The surface that the binder covers lies on SecB, the protein-export chaperone of Acinetobacter. It takes in the strand near the N-terminus of the target, a neighbouring helical face and the loops beside them. The binder is a helical minibinder of 94 residues. All structures and effects on binding described here are computed, not measured.

Target sequence: MNIQLTSTKTLFLKVQPPQDDSIEQEEKFSFDYQVEYPESIKNKFIIVIKSLIEHKSGYHLDTIFLAEFKIDSDINDEFKSSKFPFVNAPAIAYPFFRTFIASTLVNCGLEVMYLPSVNFEAMYKKKKENSV

Starting binder sequence: GLDEELEALIEALLGGEDVDKDEIEDLFEQYGDEYDDALAIIYSLAQWLNLDDDDEEAAEQRRNLRRQILRQVKIYGEEDDEEFEAIYNYVRAN

Co-folded model of the target and the binder:
Amino acid sequence: MNIQLTSTKTLFLKVQPPQDDSIEQEEKFSFDYQVEYPESIKNKFIIVIKSLIEHKSGYHLDTIFLAEFKIDSDINDEFKSSKFPFVNAPAIAYPFFRTFIASTLVNCGLEVMYLPSVNFEAMYKKKKENSV
Amino acid sequence: GLDEELEALIEALLGGEDVDKDEIEDLFEQYGDEYDDALAIIYSLAQWLNLDDDDEEAAEQRRNLRRQILRQVKIYGEEDDEEFEAIYNYVRAN
């Protein structure tokens, strides 16, 4: 089974400066992702990454990033329950999302914040254990 | 090691060899949580090299990938890394 990243886009980006001249704050990053299946397209799916970033300068970023994938065949229930959409696809999408965040910070005149690596197989296993 | 495997893959791509997309995807599965920035650059380069500009859709995607590769190398390429510098120069020239 081949999955191929075909495009990325930003659905939502909010960049909010600090309200006052405050002391540098602790950096924070949180994200979650979900898989969406467009009804009109049978061989494509979308990884949606939502994130919140608190930069040390006091800036806050709120984002929704989309990574569109194509597969060689029509998506069926076997694919939807497999690890391809929950492990392989987000592992490919995440470094593109990380580059987007770094680029956004540079364009805002801010120091680059390098987001940590993520083990999507571990995240997937935790989600499966918790859903029973 | 992996550095040598990635270097060989970059040399193959820049030398005009076809690289199977499954091979790159397998590397993401094996090493993606450790080397995801380098793999993303290689993935983008492989896609970019496989696009021609015979139609407007492919030409637009090729321009977008060119921009993406240059940005990725600039942000995550290590200074003094000959392979990433070679990618940058090759993509800029083409």

The starting design cannot be placed on the target with confidence. Each step makes a few substitutions in the best design so far and is compared with that design.

## Step 1: K21Q, E25L and Y43F

Applied to the starting design, K21Q, E25L and Y43F are predicted to favor binding strongly. A defined complex appears, with all three new side chains against target I3. On binder helix 2, Q21 also hydrogen-bonds to the backbone of that residue, while F43 on helix 3 reaches target I92. Removing two charges and a hydroxyl plausibly suits this nonpolar patch, although the individual contributions cannot be separated. All three substitutions are carried forward.

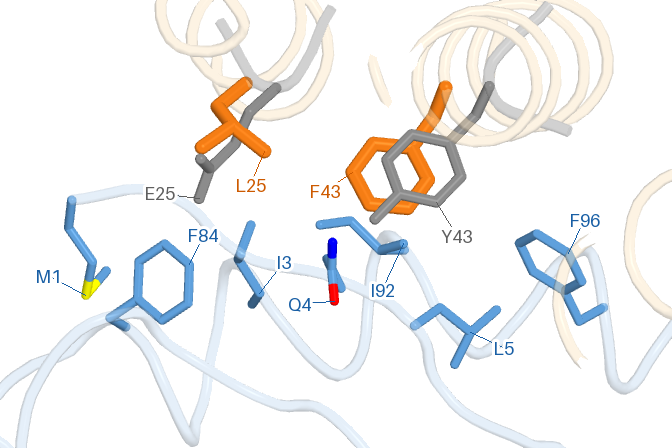
Y43F and E25L near target I3, F84 and I92, with old side chains in gray, new ones in orange and target residues in blue. In every panel, a dashed line is a polar contact in that particular model; some don't hold up in repeat predictions, and the text doesn't count them.

## Step 2: Q21W, D37Y and Q68H

Relative to the best design so far, Q21W, D37Y and Q68H give a poorer predicted binder. W21 contacts target N2 but gives up the backbone hydrogen bond to target I3. Y37, on helix 3, loses the salt bridge to target R98 and only grazes P95. H68, on helix 4, keeps target F96 and adds T8. The lost polar pairings may outweigh the new contacts, and the set is dropped.

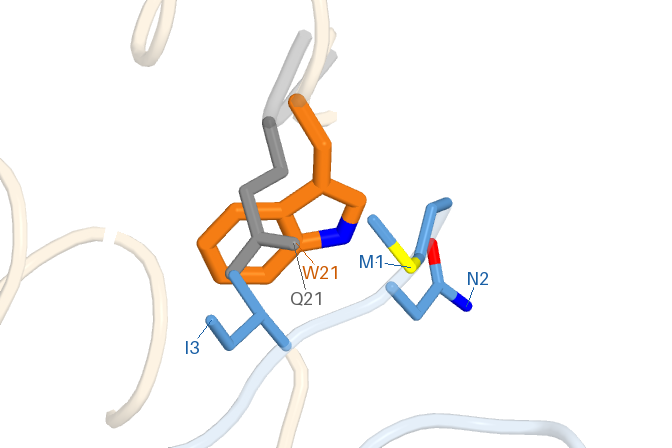
Q21W beside target M1, N2 and I3.

## Step 3: F28I and Q47W

For F28I with Q47W, the computed consequence is a large loss in complex formation. On helix 2, I28 still rests against target A91 and I92. On helix 3, W47 touches target Q4, L5 and T6, but lacks the hydrogen bond that glutamine made to the L5 backbone. Exposed strand backbone needs polar partners, so this is a likely cause. Neither substitution is kept.

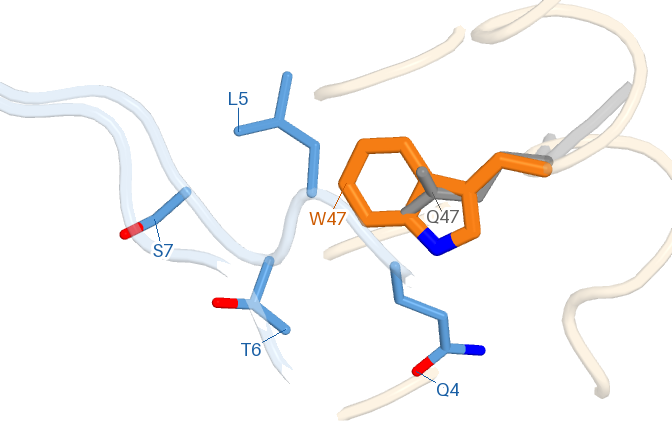
Q47W alongside target Q4, L5, T6 and S7.

## Step 4: F28I and Y76L

In the model, F28I and Y76L seem to leave complex formation about unchanged. I28 retains target I92 but not A91. On helix 4, Y76 had hydrogen-bonded to the backbone of target R98 and lain against R98, T99 and Y114, whereas L76 makes no lasting contact. New contacts from binder L25 to target N88 and binder E29 to target K83 may compensate. The pair is not adopted here, but its neutrality casts further suspicion on Q47W in step 3.

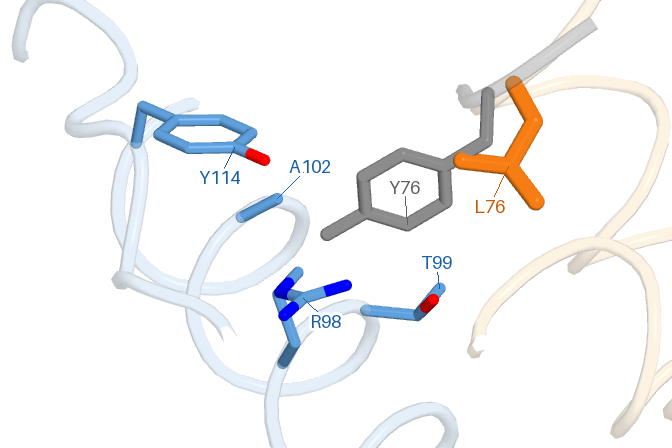
Y76L near target R98, T99, A102 and Y114.

## Step 5: A40E and F43V

With A40E and F43V, both on helix 3, predicted binding falls sharply. The binder no longer has a reliable placement. A40 had sat against target P95, where a larger, charged side chain is probably hard to accommodate. Valine is likely too short to span target I3 and I92 as F43 does. Either could be responsible, and both are discarded.

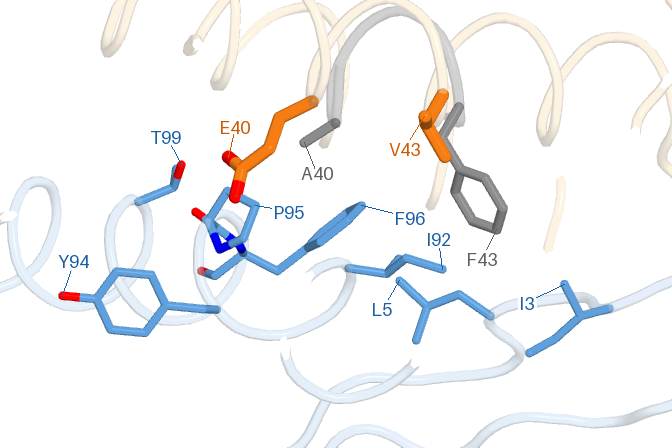
A40E and F43V laid onto the earlier design's pose, near target I3, I92, P95 and F96.

## Step 6: E29R and Q47R

As long as E29R and Q47R are included, the binder is expected to fall far behind the best design so far. Its position on the target becomes uncertain. E29, on helix 2, had lightly touched target K83 and N88, so arginine could bring like charges together. Replacing Q47 again puts its hydrogen bond to the target L5 backbone at risk. Both original residues stay.

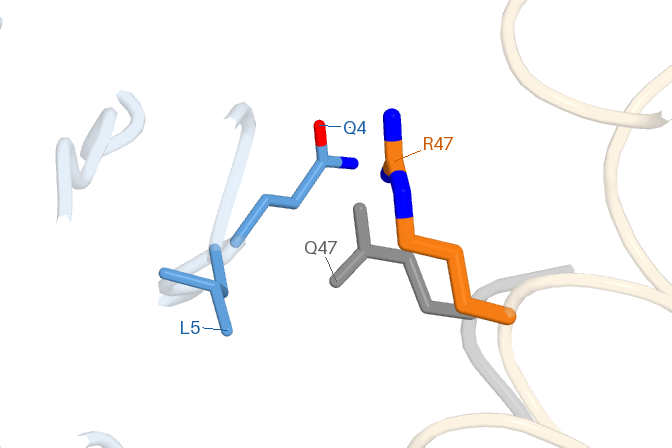
Q47R next to target Q4 and L5.

## Step 7: F28L and Q61S

Applied to the best design so far, F28L and Q61S are predicted to disfavor binding. L28 keeps target I92 and loses A91, much as isoleucine did in the neutral step 4. On helix 4, Q61 had hydrogen-bonded to the target L5 backbone, while the shorter serine only brushes target T6. That lost reach may account for the decline, though the shape of leucine could also matter. The pair is set aside.

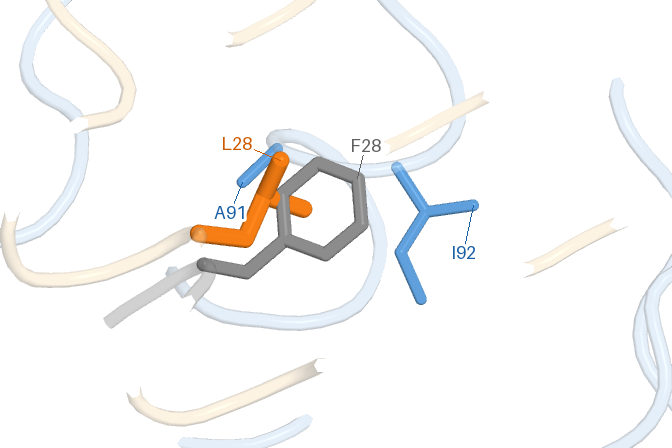
F28L beside target A91 and I92.

## Step 8: Q68I and I75V

Relative to the best design so far, Q68I and I75V on helix 4 give a better predicted binder. I68 keeps the contact with target F96 and adds L5, placing a nonpolar side chain between two nonpolar partners. The smaller V75 rests on target T99, where I75 had touched A102. A closer hydrophobic fit may explain the gain, which comes even though binder D33 loses its contacts with target N119. Both substitutions are carried forward.

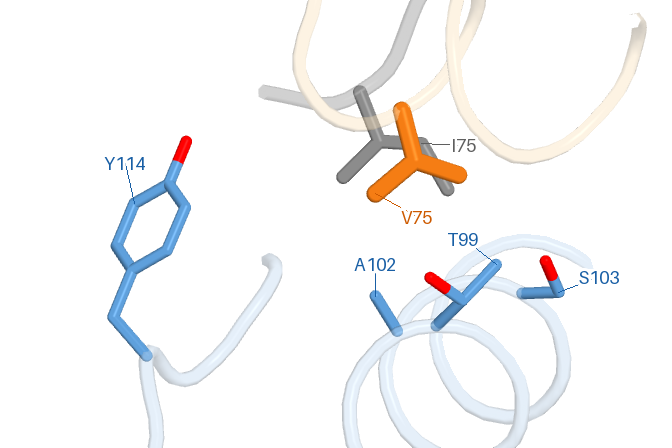
I75V near target T99, A102, S103 and Y114.

## Step 9: Q21M and Q72V

For Q21M with Q72V, the computed consequence is a large loss. No dependable complex is found. Methionine cannot reproduce the hydrogen bonds from Q21 to target N2 and the I3 backbone. On helix 4, Q72 had lain against target F96 and T99, and a short, branched valine may fit there poorly. Both glutamines are retained.

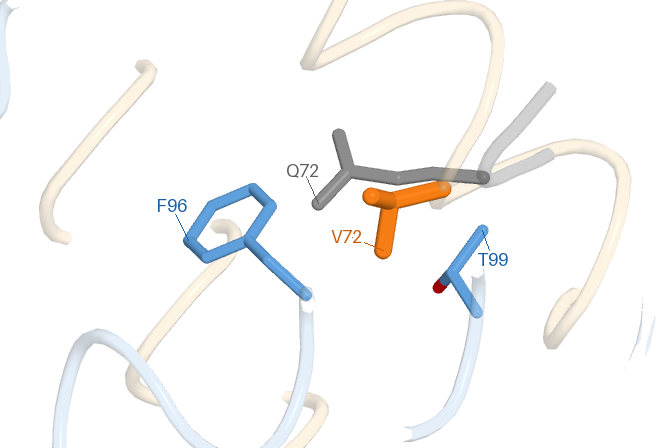
Q72V beside target F96 and T99.

## Step 10: D37H and A40R

In the model, D37H and A40R seem to disfavor complex formation strongly. The binder loses its defined position. Histidine removes the negative charge that D37 paired with target R98. Arginine adds bulk and positive charge nearby, where A40 had fitted against target P95 and F96. Together with step 5, this suggests that position 40 should stay small. Neither change is kept.

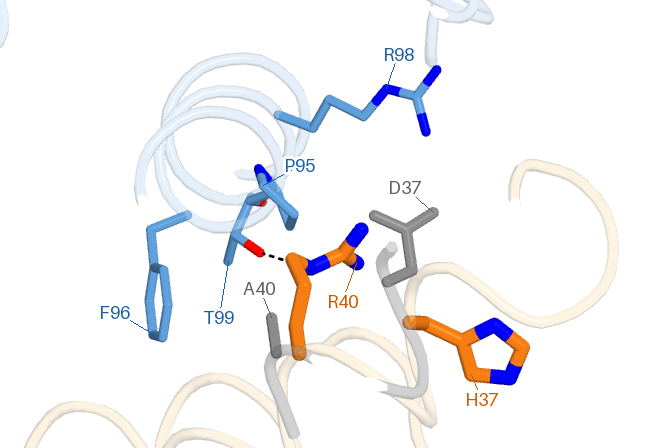
A40R and D37H near target P95, F96, R98 and T99.

## Step 11: D36I and Q61N

With D36I and Q61N, predicted binding moves downward. On helix 3, I36 keeps target P95 and adds A91, but gives up a salt bridge to target R98. N61 settles against target T6, which Q61 only grazed in the current design. The added packing apparently does not repay the lost charge pair, and the variant is dropped.

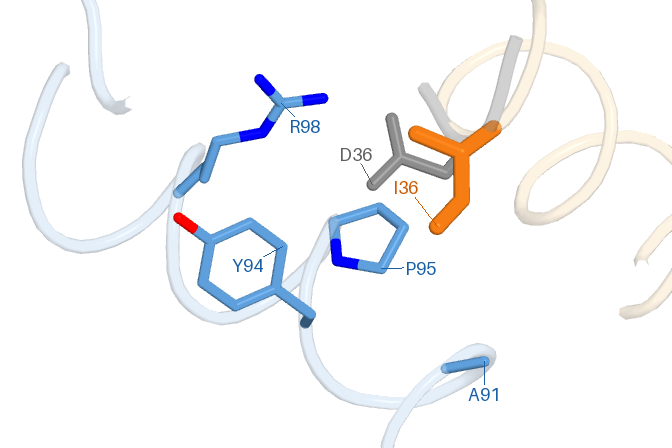
D36I among target A91, Y94, P95 and R98.

## Step 12: Q21Y and Q72I

As long as Q21Y and Q72I are included, the binder is expected to do far worse than the best design so far. It cannot be placed reliably. Tyrosine is probably too large to make the hydrogen bonds of Q21 at target N2 and I3, and isoleucine removes the amide beside target F96 and T99. The same positions changed in step 9, so their effects remain entangled. Both substitutions are rejected.

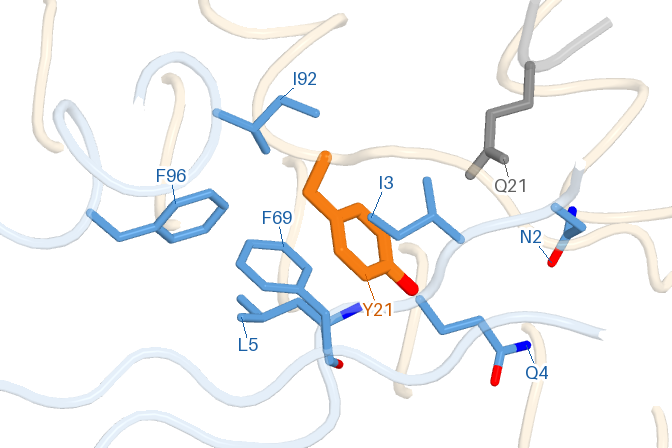
Q21Y laid onto the earlier design's pose, near target N2, I3, Q4 and L5.

## Step 13: E29V and D33S

Applied to the best design so far, E29V and D33S on helix 2 are predicted to disfavor binding. V29 grazes target N88, just as glutamate did. D33 had a backbone hydrogen bond with target S117, and S33 both hydrogen-bonds to that residue and lies against it. These contacts do not explain the decline, although removing two negative charges may matter. The pair is not kept.

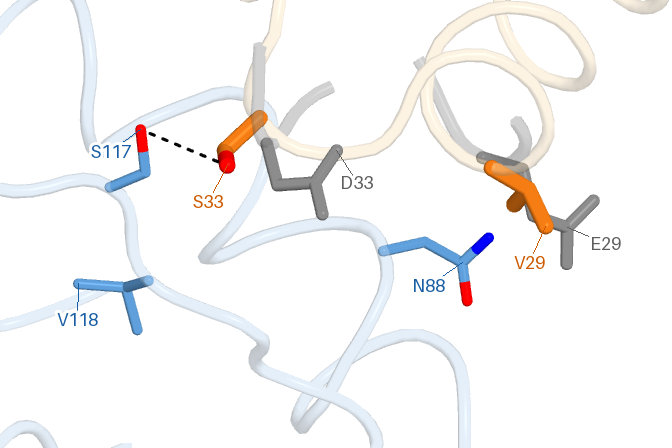
D33S and E29V near target N88, S117 and V118.

## Step 14: D36N and Q72L

Relative to the best design so far, D36N and Q72L give a much poorer predicted binder. The complex is no longer well defined. Asparagine preserves the size of D36 but cannot form its salt bridge to target R98. Leucine is another nonpolar replacement for Q72 at target F96 and T99. Since D36I left a defined complex in step 11, Q72L is the stronger suspect. Both are discarded.

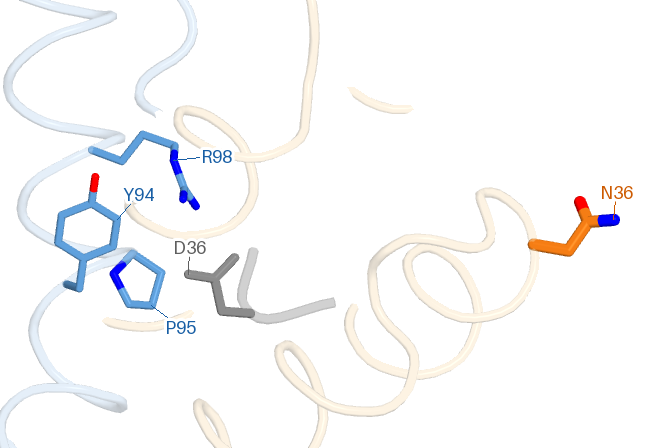
D36N laid onto the earlier design's pose, beside target Y94, P95 and R98.

## Step 15: F28I and Y76L

For F28I with Y76L, now in a design carrying I68 and V75, the computed consequence is a gain. I28 again keeps target I92 and releases A91. This time Y76 has no lasting contact to surrender, and L76 reaches target T99. Binder L25 gains contacts with target F84 and N88, and binder E29 forms a salt bridge with target K83.

The pair was neutral in step 4, perhaps because the tyrosine was then still contributing. The value of a substitution can depend on its neighbours. Both are carried forward.

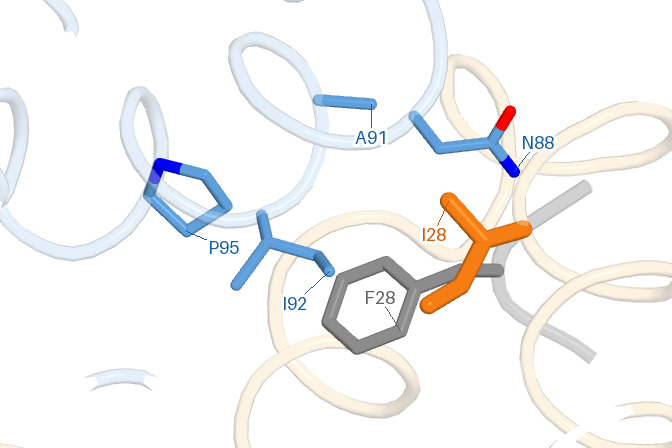
F28I near target N88, A91, I92 and P95.

## Step 16: Q72A and E79L

In the model, Q72A and E79L seem to disfavor complex formation strongly. A credible placement is lost. In the current design, Q72 hydrogen-bonds to target T99 and the P95 backbone while lying against F96 and T99, a role that alanine cannot fill. Binder E79, in a loop, had no persistent target contact, so Q72A is the likelier cause. Neither is retained.

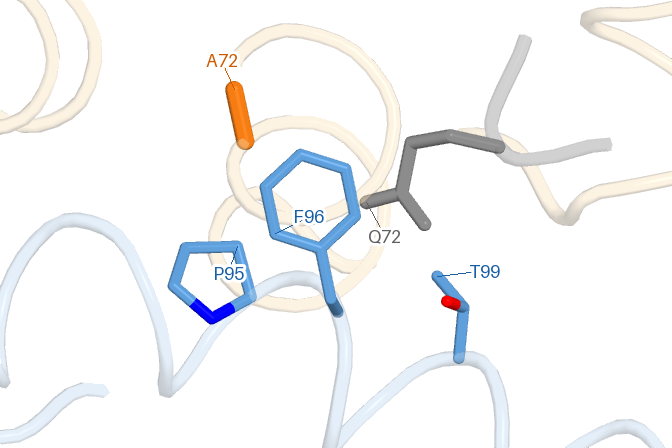
Q72A laid onto the earlier design's pose, beside target P95, F96 and T99.

## Step 17: A12K, L51E and E79L

With A12K, L51E and E79L, predicted binding drops steeply. Again the binder has no clear position. Binder A12 on helix 1 and E79 had no sustained target contact, and L51, in a loop, only skimmed target Q4. The contacts offer little explanation, though the changes might disturb the binder's own fold. E79L is shared with step 16, so it may have contributed there too. All three are dropped.

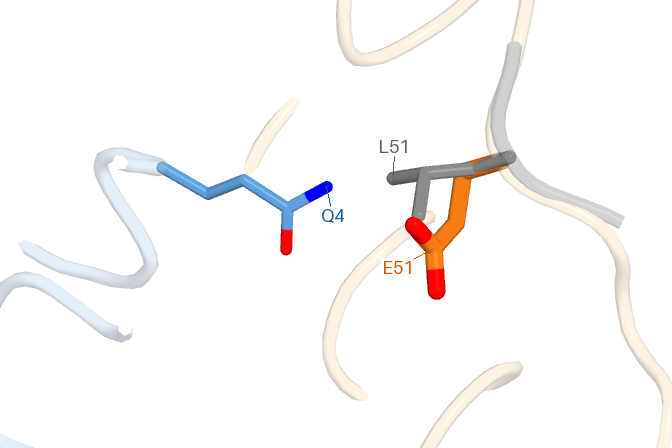
L51E near target Q4.

## The final design

The best design overall comes from step 15 and carries K21Q, E25L, F28I, Y43F, Q68I, I75V and Y76L. It has a confidently modelled interface and is predicted to bind far better than the starting design.

Final binder sequence: GLDEELEALIEALLGGEDVDQDEILDLIEQYGDEYDDALAIIFSLAQWLNLDDDDEEAAEQRRNLRRIILRQVKVLGEEDDEEFEAIYNYVRAN

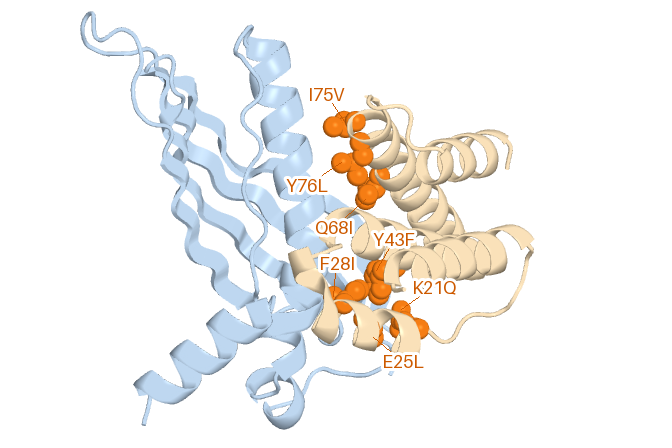
The whole final complex, with the target in pale blue, the binder in pale orange and side chains that differ from the start as orange spheres.

## What this target wants from a binder

The predictions favor a nonpolar centre with well-fitted side chains. Binder F43 spans target I3 and I92, L25 meets F84, I28 meets I92, and I68 meets F96. A small alanine at binder position 40 fits against target P95 and F96, while binder V75 and L76 cover target T99.

They also favor glutamines that can pack and hydrogen-bond at once: binder Q21 at the target I3 backbone, Q47 at the L5 backbone, and Q72 at T99 and the P95 backbone. Every variant that replaces Q72 loses its defined placement, although each carries another substitution as well.

Around this centre, acidic side chains are favored. Binder D36 and D37 pair with target R98, and binder D33 hydrogen-bonds to target S117 and N119. Binder E29 pairs with target K83, despite lying near the like-charged target E121. Binder E57 pairs with target K70, though no step tests it.

The changes to avoid, as far as these combined substitutions show, are replacing the three glutamines, removing the charges that face target R98, putting a large charged residue at binder position 40 and shrinking binder F43. On this surface, the predictions generally favor keeping an existing hydrogen bond or salt bridge over trading it for extra bulk.